Side-chain replacements in an antibody Fv against an SRPBCC family protein

The starting design is an antibody Fv that sits, mainly through its VH loops, across strands and a neighbouring helix of the target, an SRPBCC family protein from Actinomycetota.

Target: MGPISLDIGIDAPREAVFDRICDLSRRESWTDHFVSDLRLERMEPSGRGAAARFRVDAPGGVQFAETVIDVAERPSTISERGRGGRSDRVGIRTNWELRGGEGSLTEVTLTFWTEPGSFLDRVRDVRAGGWWKRRWRRALQRLRDEIESGDEQGEPVRVGGGDRRPTGFSQ

Starting design: VH: EVQLVESGGGLVQPGGSLRLSCAASGLTLKLLTISWVRQAPGKGLEWVSVFDGDGDETNADSVKGRFTISRDNSKNTLYLQMNSLRAEDTAVYYCARLTRRYGMPVWGQGTTVTVSS VL: DIQMTQSPSSLSASVGDRVTITCRASQSIGNNLNWYQQKPGKAPKLLIYAASNLESGVPSRFSGSGSGTDFTLTISSLQPEDFAIYYCQELNSKTFVTTFGPGTKVDIK

Folding the sequences together gives this model.
């Protein structure tokens, strides 16, 4: 699948946005509409070398995938390399570029593509582009909403009151 | 420095149309949420509409169906197209950056719309 | 739809006075309440966001408090430049639908 590129504006400093994207332990909450069973593969959940495996409910059935952060240049660049599909033959590439504007606006550019290993993988991969674009678009919106609205999972973490708040507010 | 500048206000007859502009400098409008707010003479602030960073428009009931927002990214400018204008649409119109957590920290100076025979 | 009220609608005060303005929402809005100052012929200026947070560059004599339905803006010692109209605003952070209060005019006595 050729690269898709998506952008979004987030009202937060680049450092805060970077740290949230770069922490794989916090990835599932804004991607769980298409990513499930996320498991960390390294003790450190964030930064260069952090790794996770997960399930993706992609066209053609459930796939297992993994990702590793191979570049983490705070606060501007995160690159992920991964593999998935049958026998881990499909390369998965995810790149995040963060640019700071004045007034705590972060411009995020996500670039995503896959590298099929066979002709059959290539055919299925061509048809998946729109699917991935829609899922990543919604993921970016959920990321923005979580960062801008604070922690929707448990509002008291940021405010300190209101114990036992339902996580359903953000879901 | 971040600035928003409104223009395009004027005198128009009831039933007429007018297009307001909100030009931004120091910011890339396509990634921002921008709201239109109006203030009738001697009255308070009234929210009119919003164009969010996803390109979705939401309008107040009082203007729904008559006002439309569009954006020209090449000119870094947002537009408010106002159709079927009524006397009660007479106001100063402001564009302002709207945020979820930090209020509306950036406002334009306003442009005056007068709907009168 | 959320209805916003402010009290009082106007007040007269002297330089140095402590001024308190209240804002009430028709249903709970958590802390999603902002305060603005507007002087004649000028755009509104943000004072307080999220009920109690002072915007950068706003004098410390301004403060906000409250949550849920009842909110207060306080000016601890009124200055000549504080004679203006003050508006509260609720914001739905998910939809961006927002309602301003009717305003409170602060005049010189």
């Amino acid at each position: 699948m050729g690269p898709i590129s998506l952008d979004i504006g987030i009202d937060a400093p680049r450092e805060a946005v970077f740290d949230r994207i770069c922490d794989l332990s916090r990835r599932e909450s804004w991607t769980d509409h298409f990513v499930s069973d996320l498991r960390l593969e390294r003790m450190e959940p964030s930064g260069r070398g952090a790794a996770a495996r997960f399930r993706v409910d992609a066209p053609g059935g459930v796939q297992f995938a993994e990702t590793v952060i191979d570049v983490a240049e705070r606060p501007s660049t995160i690159s992920e390399r991964g593999r998935g599909g049958r026998s881990d033959r499909v390369g998965i590439r995810t790149n995040w570029e963060l640019r700071g504007g004045e007034g705590s606006l972060t411009e995020v550019t996500l670039t995503f593509w896959t590298e099929p290993g066979s002709f059959l993988d290539r055919v299925r991969d061509v048809r998946a582009g729109g699917w991935w674009k829609r899922r990543w678009r919604r993921a970016l919106q959920r990321l923005r909403d979580e960062i801008e609205s604070g922690d929707e999972q448990g509002e008291p973490v940021r405010v300190g009151g209101g114990d036992r708040r339902p996580t359903g507010f953000s879901q | 420095e971040v600035q928003l500048v409104e223009s395009g206000g004027g005198l128009v007859q009831p039933g007429g149309s007018l297009r307001l502009s909100c030009a931004a400098s120091g910011l890339t409008l396509k990634l921002l949420t921008i709201s239109w707010v109006r203030q009738a003479p001697g009255k308070g602030l009234e929210w009119v509409s919003v164009f969010d960073g996803d390109g979705d428009e939401t309008n107040a009931d009082s203007v729904k169906g008559r006002f439309t927002i569009s954006r020209d990214n090449s000119k870094n400018t947002l537009y408010l197209q106002m159709n079927s204008l009524r006397a009660e649409d007479t106001a100063v119109y402001y564009c302002a950056r709207l945020t979820r957590r930090y209020g509306m920290p950036v406002w334009g100076q306003g442009t005056t719309v007068t709907v009168s025979s | 739809d959320i209805q916003m009220t402010q009290s009082p609608s106007s007040l007269s005060a002297s330089v140095g006075d402590r001024v308190t303005i209240t804002c009430r929402a028709s249903q709970s809005i958590g802390n999603n309440l902002n305060w603005y100052q507007q002087k004649p012929g000028k755009a509104p200026k943000l004072l307080i966001y999220a009920a109690s947070n002072l915007e950068s560059g706003v004098p410390s004599r301004f403060s906000g408090s409250g949550s849920g339905t009842d909110f207060t803006l306080t000016i601890s010692s009124l200055q000549p430049e504080d004679f203006a109209i003050y508006y509260c605003q609720e914001l739905n952070s998910k939809t961006f639908v927002t309602t301003f209060g009717p305003g409170t005019k602060v005049d010189i006595k």

Binder residues are marked VH or VL, and numbering is sequential along each chain. On the strands, VH K30 and R97 form salt bridges with target D7 and D11, respectively. VH L31 lies against target D7, I8, G9 and E107, VH L32 against target L105, and VH T99 against target D11. On the helix, VH D54 engages target Q141 and R144, VH R100 pairs with target D145 and E148, and VH R101 rests on target E148 and S149.

All structures and outcomes here are computed, and none has been confirmed by experiment.

Q: What does VH D54S, in CDR-H2, do to the starting design?

A: Predicted binding is far weaker. The aspartate hydrogen-bonds to target Q141 and forms a salt bridge with target R144. Serine is shorter and uncharged, so it probably cannot hold both partners, although the variant cannot be placed reliably enough to tell. The starting design is kept.

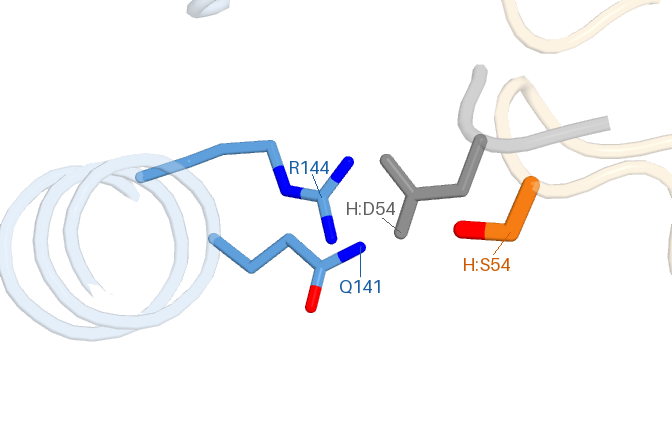
VH D54S is shown with target Q141 and R144, with the old side chain in gray, the new one in orange and target residues in blue. Here and below, any dashes link polar atoms that lie close in one sampled model; the text counts only contacts that most of the models share.

Q: How does VH R100N, in CDR-H3, compare with the starting design?

A: It is predicted to be severely damaging and is dropped. The arginine forms salt bridges with target D145 and E148, despite lying near the like charge of target R144. No dependable pose emerges with neutral asparagine. The likely reading is that attraction to the acids is worth more than relief from that repulsion.

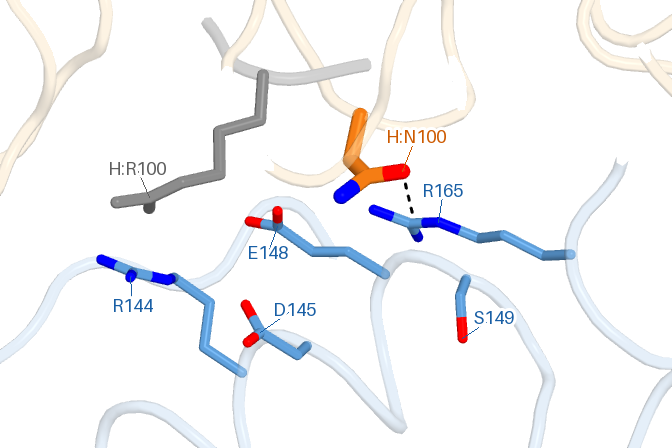
VH R100N is shown with target R144, D145, E148 and S149.

Q: What follows from VH L27Y, in CDR-H1?

A: Predicted binding is stronger, and this variant becomes the best design so far. Leucine only grazes target L105, whereas tyrosine packs against it, and the pose shifts. The longer aromatic side chain may cover this hydrophobic spot better, though the shift itself could also contribute.

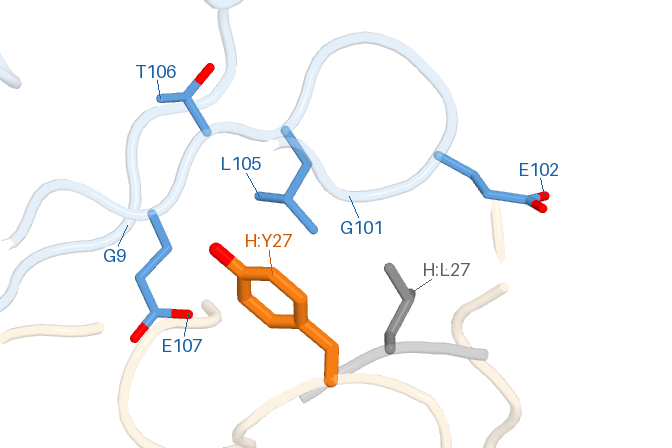
VH L27Y is shown with target G101, E102, L105 and E107.

Q: With VH Y27 in place, what is the effect of VH L98K in CDR-H3?

A: The replacement is predicted to be damaging, so leucine stays. Neither side chain keeps a steady hold on the target, and a new contact between VH E1 and target E102 does not explain the loss. Perhaps leucine supports the loop in a way that charged lysine cannot.

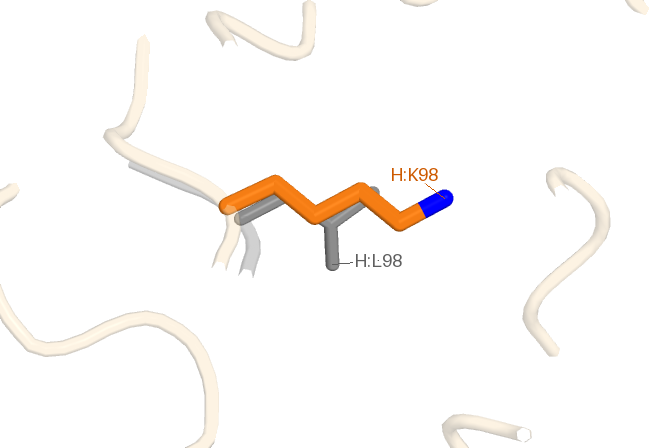
VH L98K is shown, with no target residue near enough to draw.

Q: What happens when VH K30E in CDR-H1 is combined with VH Y102L in CDR-H3?

A: Predicted binding is much weaker, and neither replacement is kept. Beforehand, VH K30 pairs with target D7 and VH Y102 lies against target D11; afterwards, the pose is too uncertain to read. Glutamate would face an acid with another acid, a plausible cause, but this variant cannot separate that from the loss of the ring.

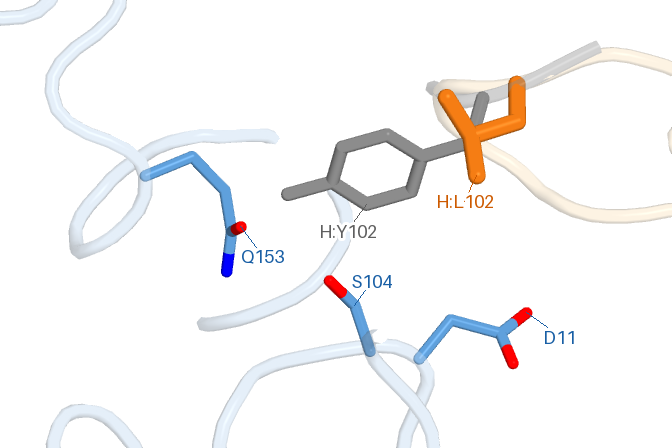
VH Y102L is shown with target D11, S104 and Q153, with the variant laid onto the earlier design's pose.

Q: How does the CDR-H3 pair VH R97W and VH L98N fare?

A: Together they are predicted to be highly damaging and are discarded. VH R97 forms a salt bridge with target D11 and touches target L105, while VH L98 has no lasting target contact. The variant has no trustworthy pose. Bulky, neutral tryptophan cannot replace the charge pair, and asparagine may unsettle the loop, so either could be responsible.

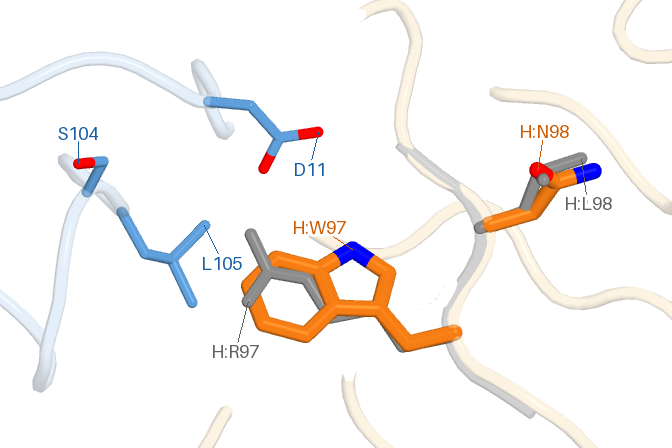
VH R97W and L98N are shown with target D11, S104 and L105, with the variant laid onto the earlier design's pose.

Q: What comes of VH L31F in CDR-H1 together with VH G53A in CDR-H2?

A: The pair is predicted to be advantageous, and both join VH Y27 in the best design so far. Phenylalanine keeps the leucine's contacts with target D7, I8 and E107 and also covers target G9. A flat ring plausibly suits the space that glycine leaves on a strand. Alanine brushes target R144, where the binder's glycine had no steady contact.

The pose also shifts. VH Y27 gains packing with target G101 and E102 and a hydrogen bond to target E107, while VH L32 and R97 leave target L105. Neither replacement can take the credit alone.

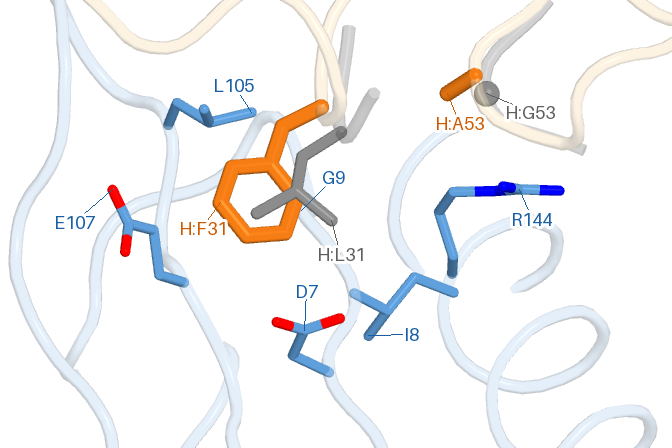
VH L31F and G53A are shown with target D7, I8, G9, E107 and R144.

Q: What does the charge reversal VL K94D, in CDR-L3, do?

A: Predicted binding is about the same, and the variant is not carried forward. The lysine's salt bridge with target D151 disappears, and aspartate finds no steady partner. The hydrogen bond from VH Y27 to target E107 and the packing of VH D54 on target Q141 also go. These particular contacts appear to be dispensable here.

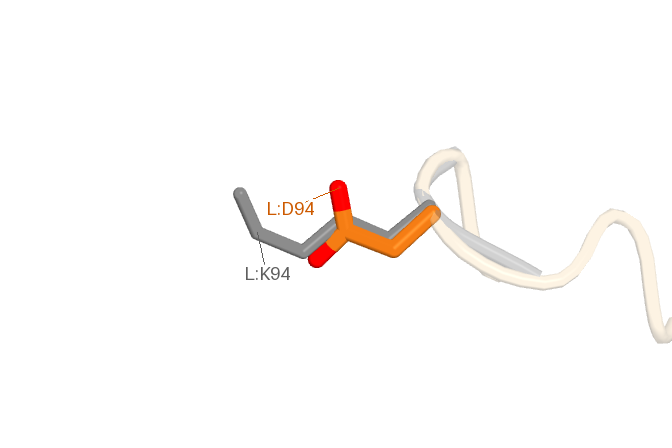
VL K94D is shown with the old binder laid onto the new pose and no target residue near enough to draw.

Q: How does VH D54S fare now that VH Y27, F31 and A53 are present?

A: Once more, predicted binding is far weaker, and aspartate stays. This time the contacts can be read: serine hydrogen-bonds to target R144, but the salt bridge and the contacts with target Q141 are gone. A neutral hydroxyl seems a poor substitute for a carboxylate that engages both helix residues.

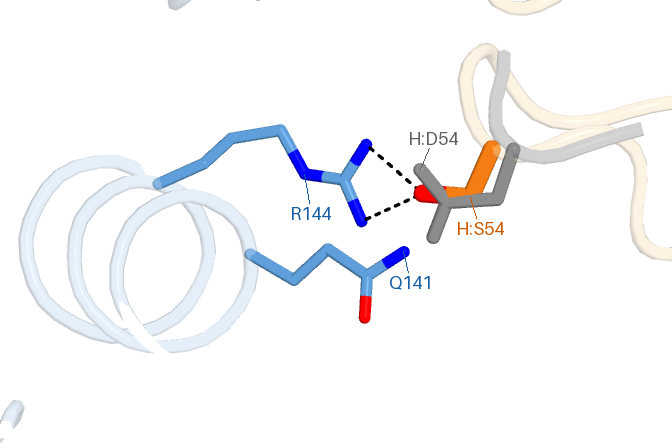
VH D54S is shown with target Q141 and R144.

Q: What is the result of VH Y102G in CDR-H3?

A: It is predicted to be tolerated, with no clear gain, so tyrosine is retained. By now the ring only skims target S104. Glycine makes no stable contact, and the hydrogen bond between VH Y27 and target E107 is lost. That the ring can go points toward VH K30E as the trouble in the earlier pair, although the pose has changed since then.

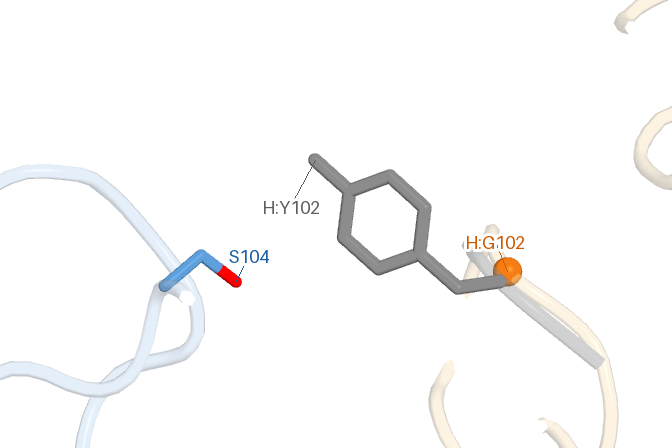
VH Y102G is shown with target S104.

Q: How does VH Y27S, in CDR-H1, compare with the best design so far?

A: Predicted binding is essentially unchanged, and tyrosine stays. It packs against target G101, E102 and L105 and hydrogen-bonds to target E107, whereas serine scarcely reaches target L105 and E107. The contacts do not explain why so much can be lost at so little cost. Tyrosine's earlier advantage over leucine evidently does not mean that this design needs a ring here.

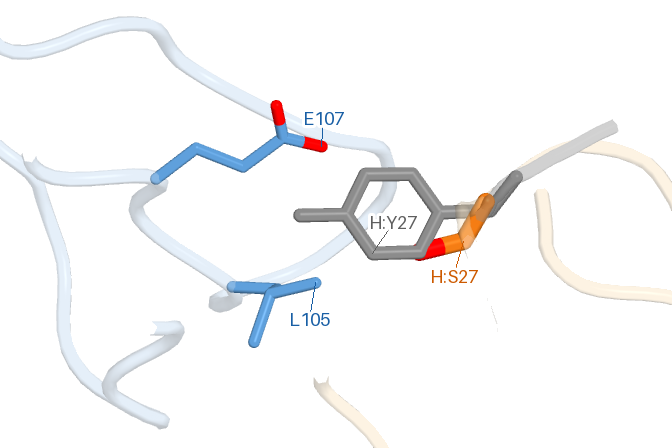
VH Y27S is shown with target L105 and E107, with the old binder laid onto the new pose.

Q: What happens with VH T99R in CDR-H3?

A: Stronger binding is predicted, and VH R99 enters the best design so far. Threonine by now makes only glancing contact with target D11. Arginine forms a salt bridge with that acid and a hydrogen bond to target S104. Its reach and positive charge probably let it join VH R97 around target D11 while also engaging the nearby loop.

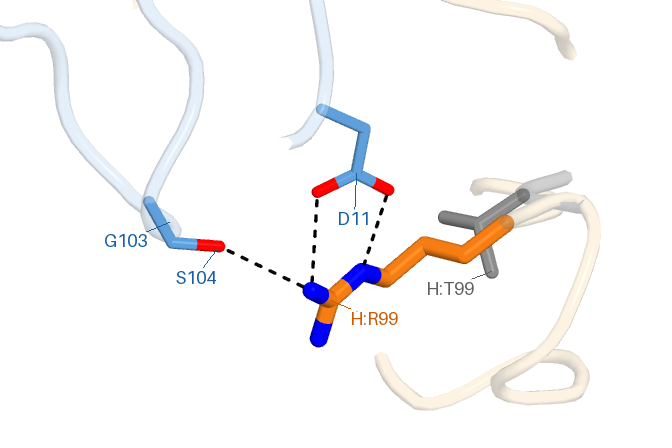
VH T99R is shown with target D11, G103 and S104.

Q: With VH R99 in place, what does VH F31A in CDR-H1 do?

A: It is predicted to be very damaging, so phenylalanine remains. The ring spans target D7, I8, G9, L105 and E107, of which alanine reaches only L105. The salt bridge from VH K30 to target D7 is also lost. A large side chain here thus appears both to cover the strands and to help position its neighbour.

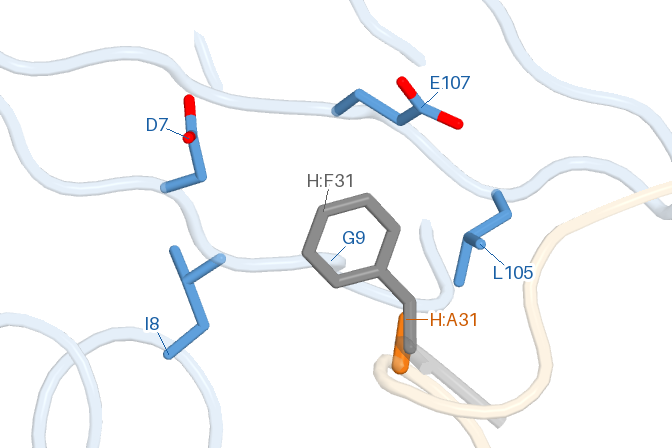
VH F31A is shown with target D7, I8, G9, L105 and E107.

Q: What is the effect of VH G26L, in CDR-H1?

A: The replacement is predicted to be tolerated but brings no clear benefit and is not adopted. Glycine lightly touches target E102, and leucine makes no consistent contact. The position seems to lie at the rim, where added hydrophobic bulk finds nothing to cover.

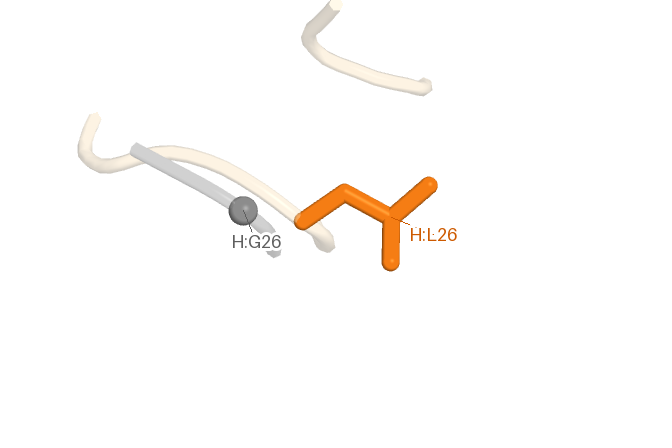
VH G26L is shown, with no target residue near enough to draw.

Q: What follows from VH Y27L in CDR-H1 plus VH D54Y in CDR-H2?

A: Far weaker binding is predicted, and both are set aside. Of the tyrosine's contacts, VH L27 keeps only target E102. VH Y54 lies against target I8 and Q141 but lacks the hydrogen bond to Q141 and the salt bridge with target R144. Losing the aspartate is a likely cause, given both VH D54S results, but leucine has also fared worse than tyrosine at VH 27 and may contribute.

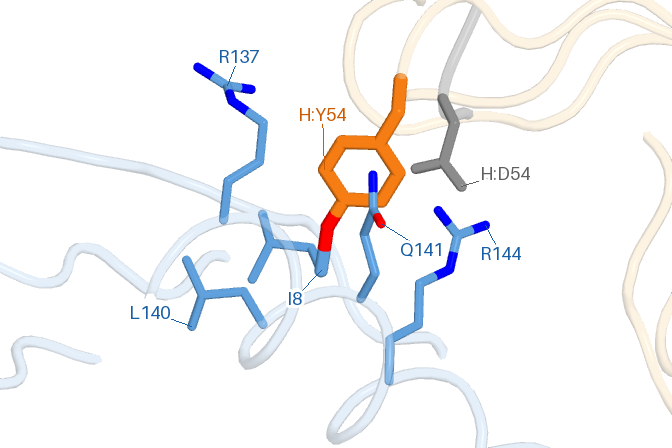
VH D54Y is shown with target I8, Q141 and R144.

Q: How does VH F31K in CDR-H1 fare alongside VH R101D in CDR-H3?

A: The combination is predicted to be severely damaging and is not kept. Lysine, like alanine, retains only target L105 from the ring's footprint. VH R101 rests on target E148 and S149, whereas aspartate merely skirts target I147 through G150 and brings negative charge near E148.

The pose shifts: VH V2 meets target G103 and S104, and VH Y27 trades target E102 for S104. The salt bridge from VH K30 to target D7 and the hydrogen bond from VH D54 to target Q141 both break. Lost packing and charge repulsion are both plausible causes, and their shares cannot be separated.

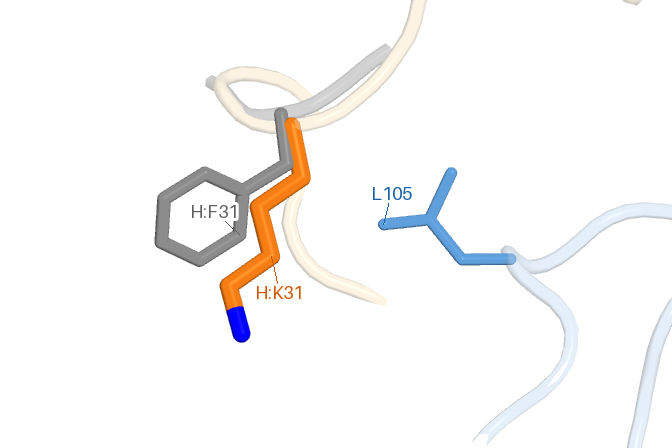
VH F31K is shown with target L105, with the old binder laid onto the new pose.

The best design overall carries VH L27Y, L31F, G53A and T99R, with VL unchanged. Its interface is modelled with confidence, and its predicted binding is far stronger than that of the start.

Final design: VH: EVQLVESGGGLVQPGGSLRLSCAASGYTLKFLTISWVRQAPGKGLEWVSVFDADGDETNADSVKGRFTISRDNSKNTLYLQMNSLRAEDTAVYYCARLRRRYGMPVWGQGTTVTVSS VL: DIQMTQSPSSLSASVGDRVTITCRASQSIGNNLNWYQQKPGKAPKLLIYAASNLESGVPSRFSGSGSGTDFTLTISSLQPEDFAIYYCQELNSKTFVTTFGPGTKVDIK

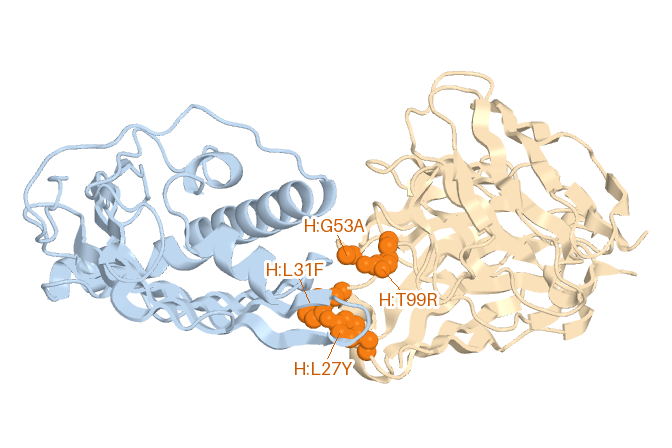
The whole final complex is shown with the target in pale blue, the binder in pale orange and the side chains that differ from the start as orange spheres.

The predictions favor a binder that holds both the strands and the helix of this target. On the strands, they favor a large hydrophobic ring at VH 31 over target D7 to G9, arginines at VH 97 and 99 around target D11, and lysine at VH 30 beside target D7. On the helix, they favor aspartate at VH 54 for target Q141 and R144, arginine at VH 100 for target D145 and E148, and arginine at VH 101 against target E148 and S149. The cases for VH K30, R97 and R101, as for VH A53, are less certain because they rest on paired replacements.

Predicted binding is more forgiving at VH 26, VH 102 and VL 94, and at VH 27, where serine does about as well as tyrosine. The changes to avoid are shrinking VH 31, removing the charge at VH 54 or 100, putting lysine at VH 98 and, probably, placing acidic side chains opposite the target's own acids.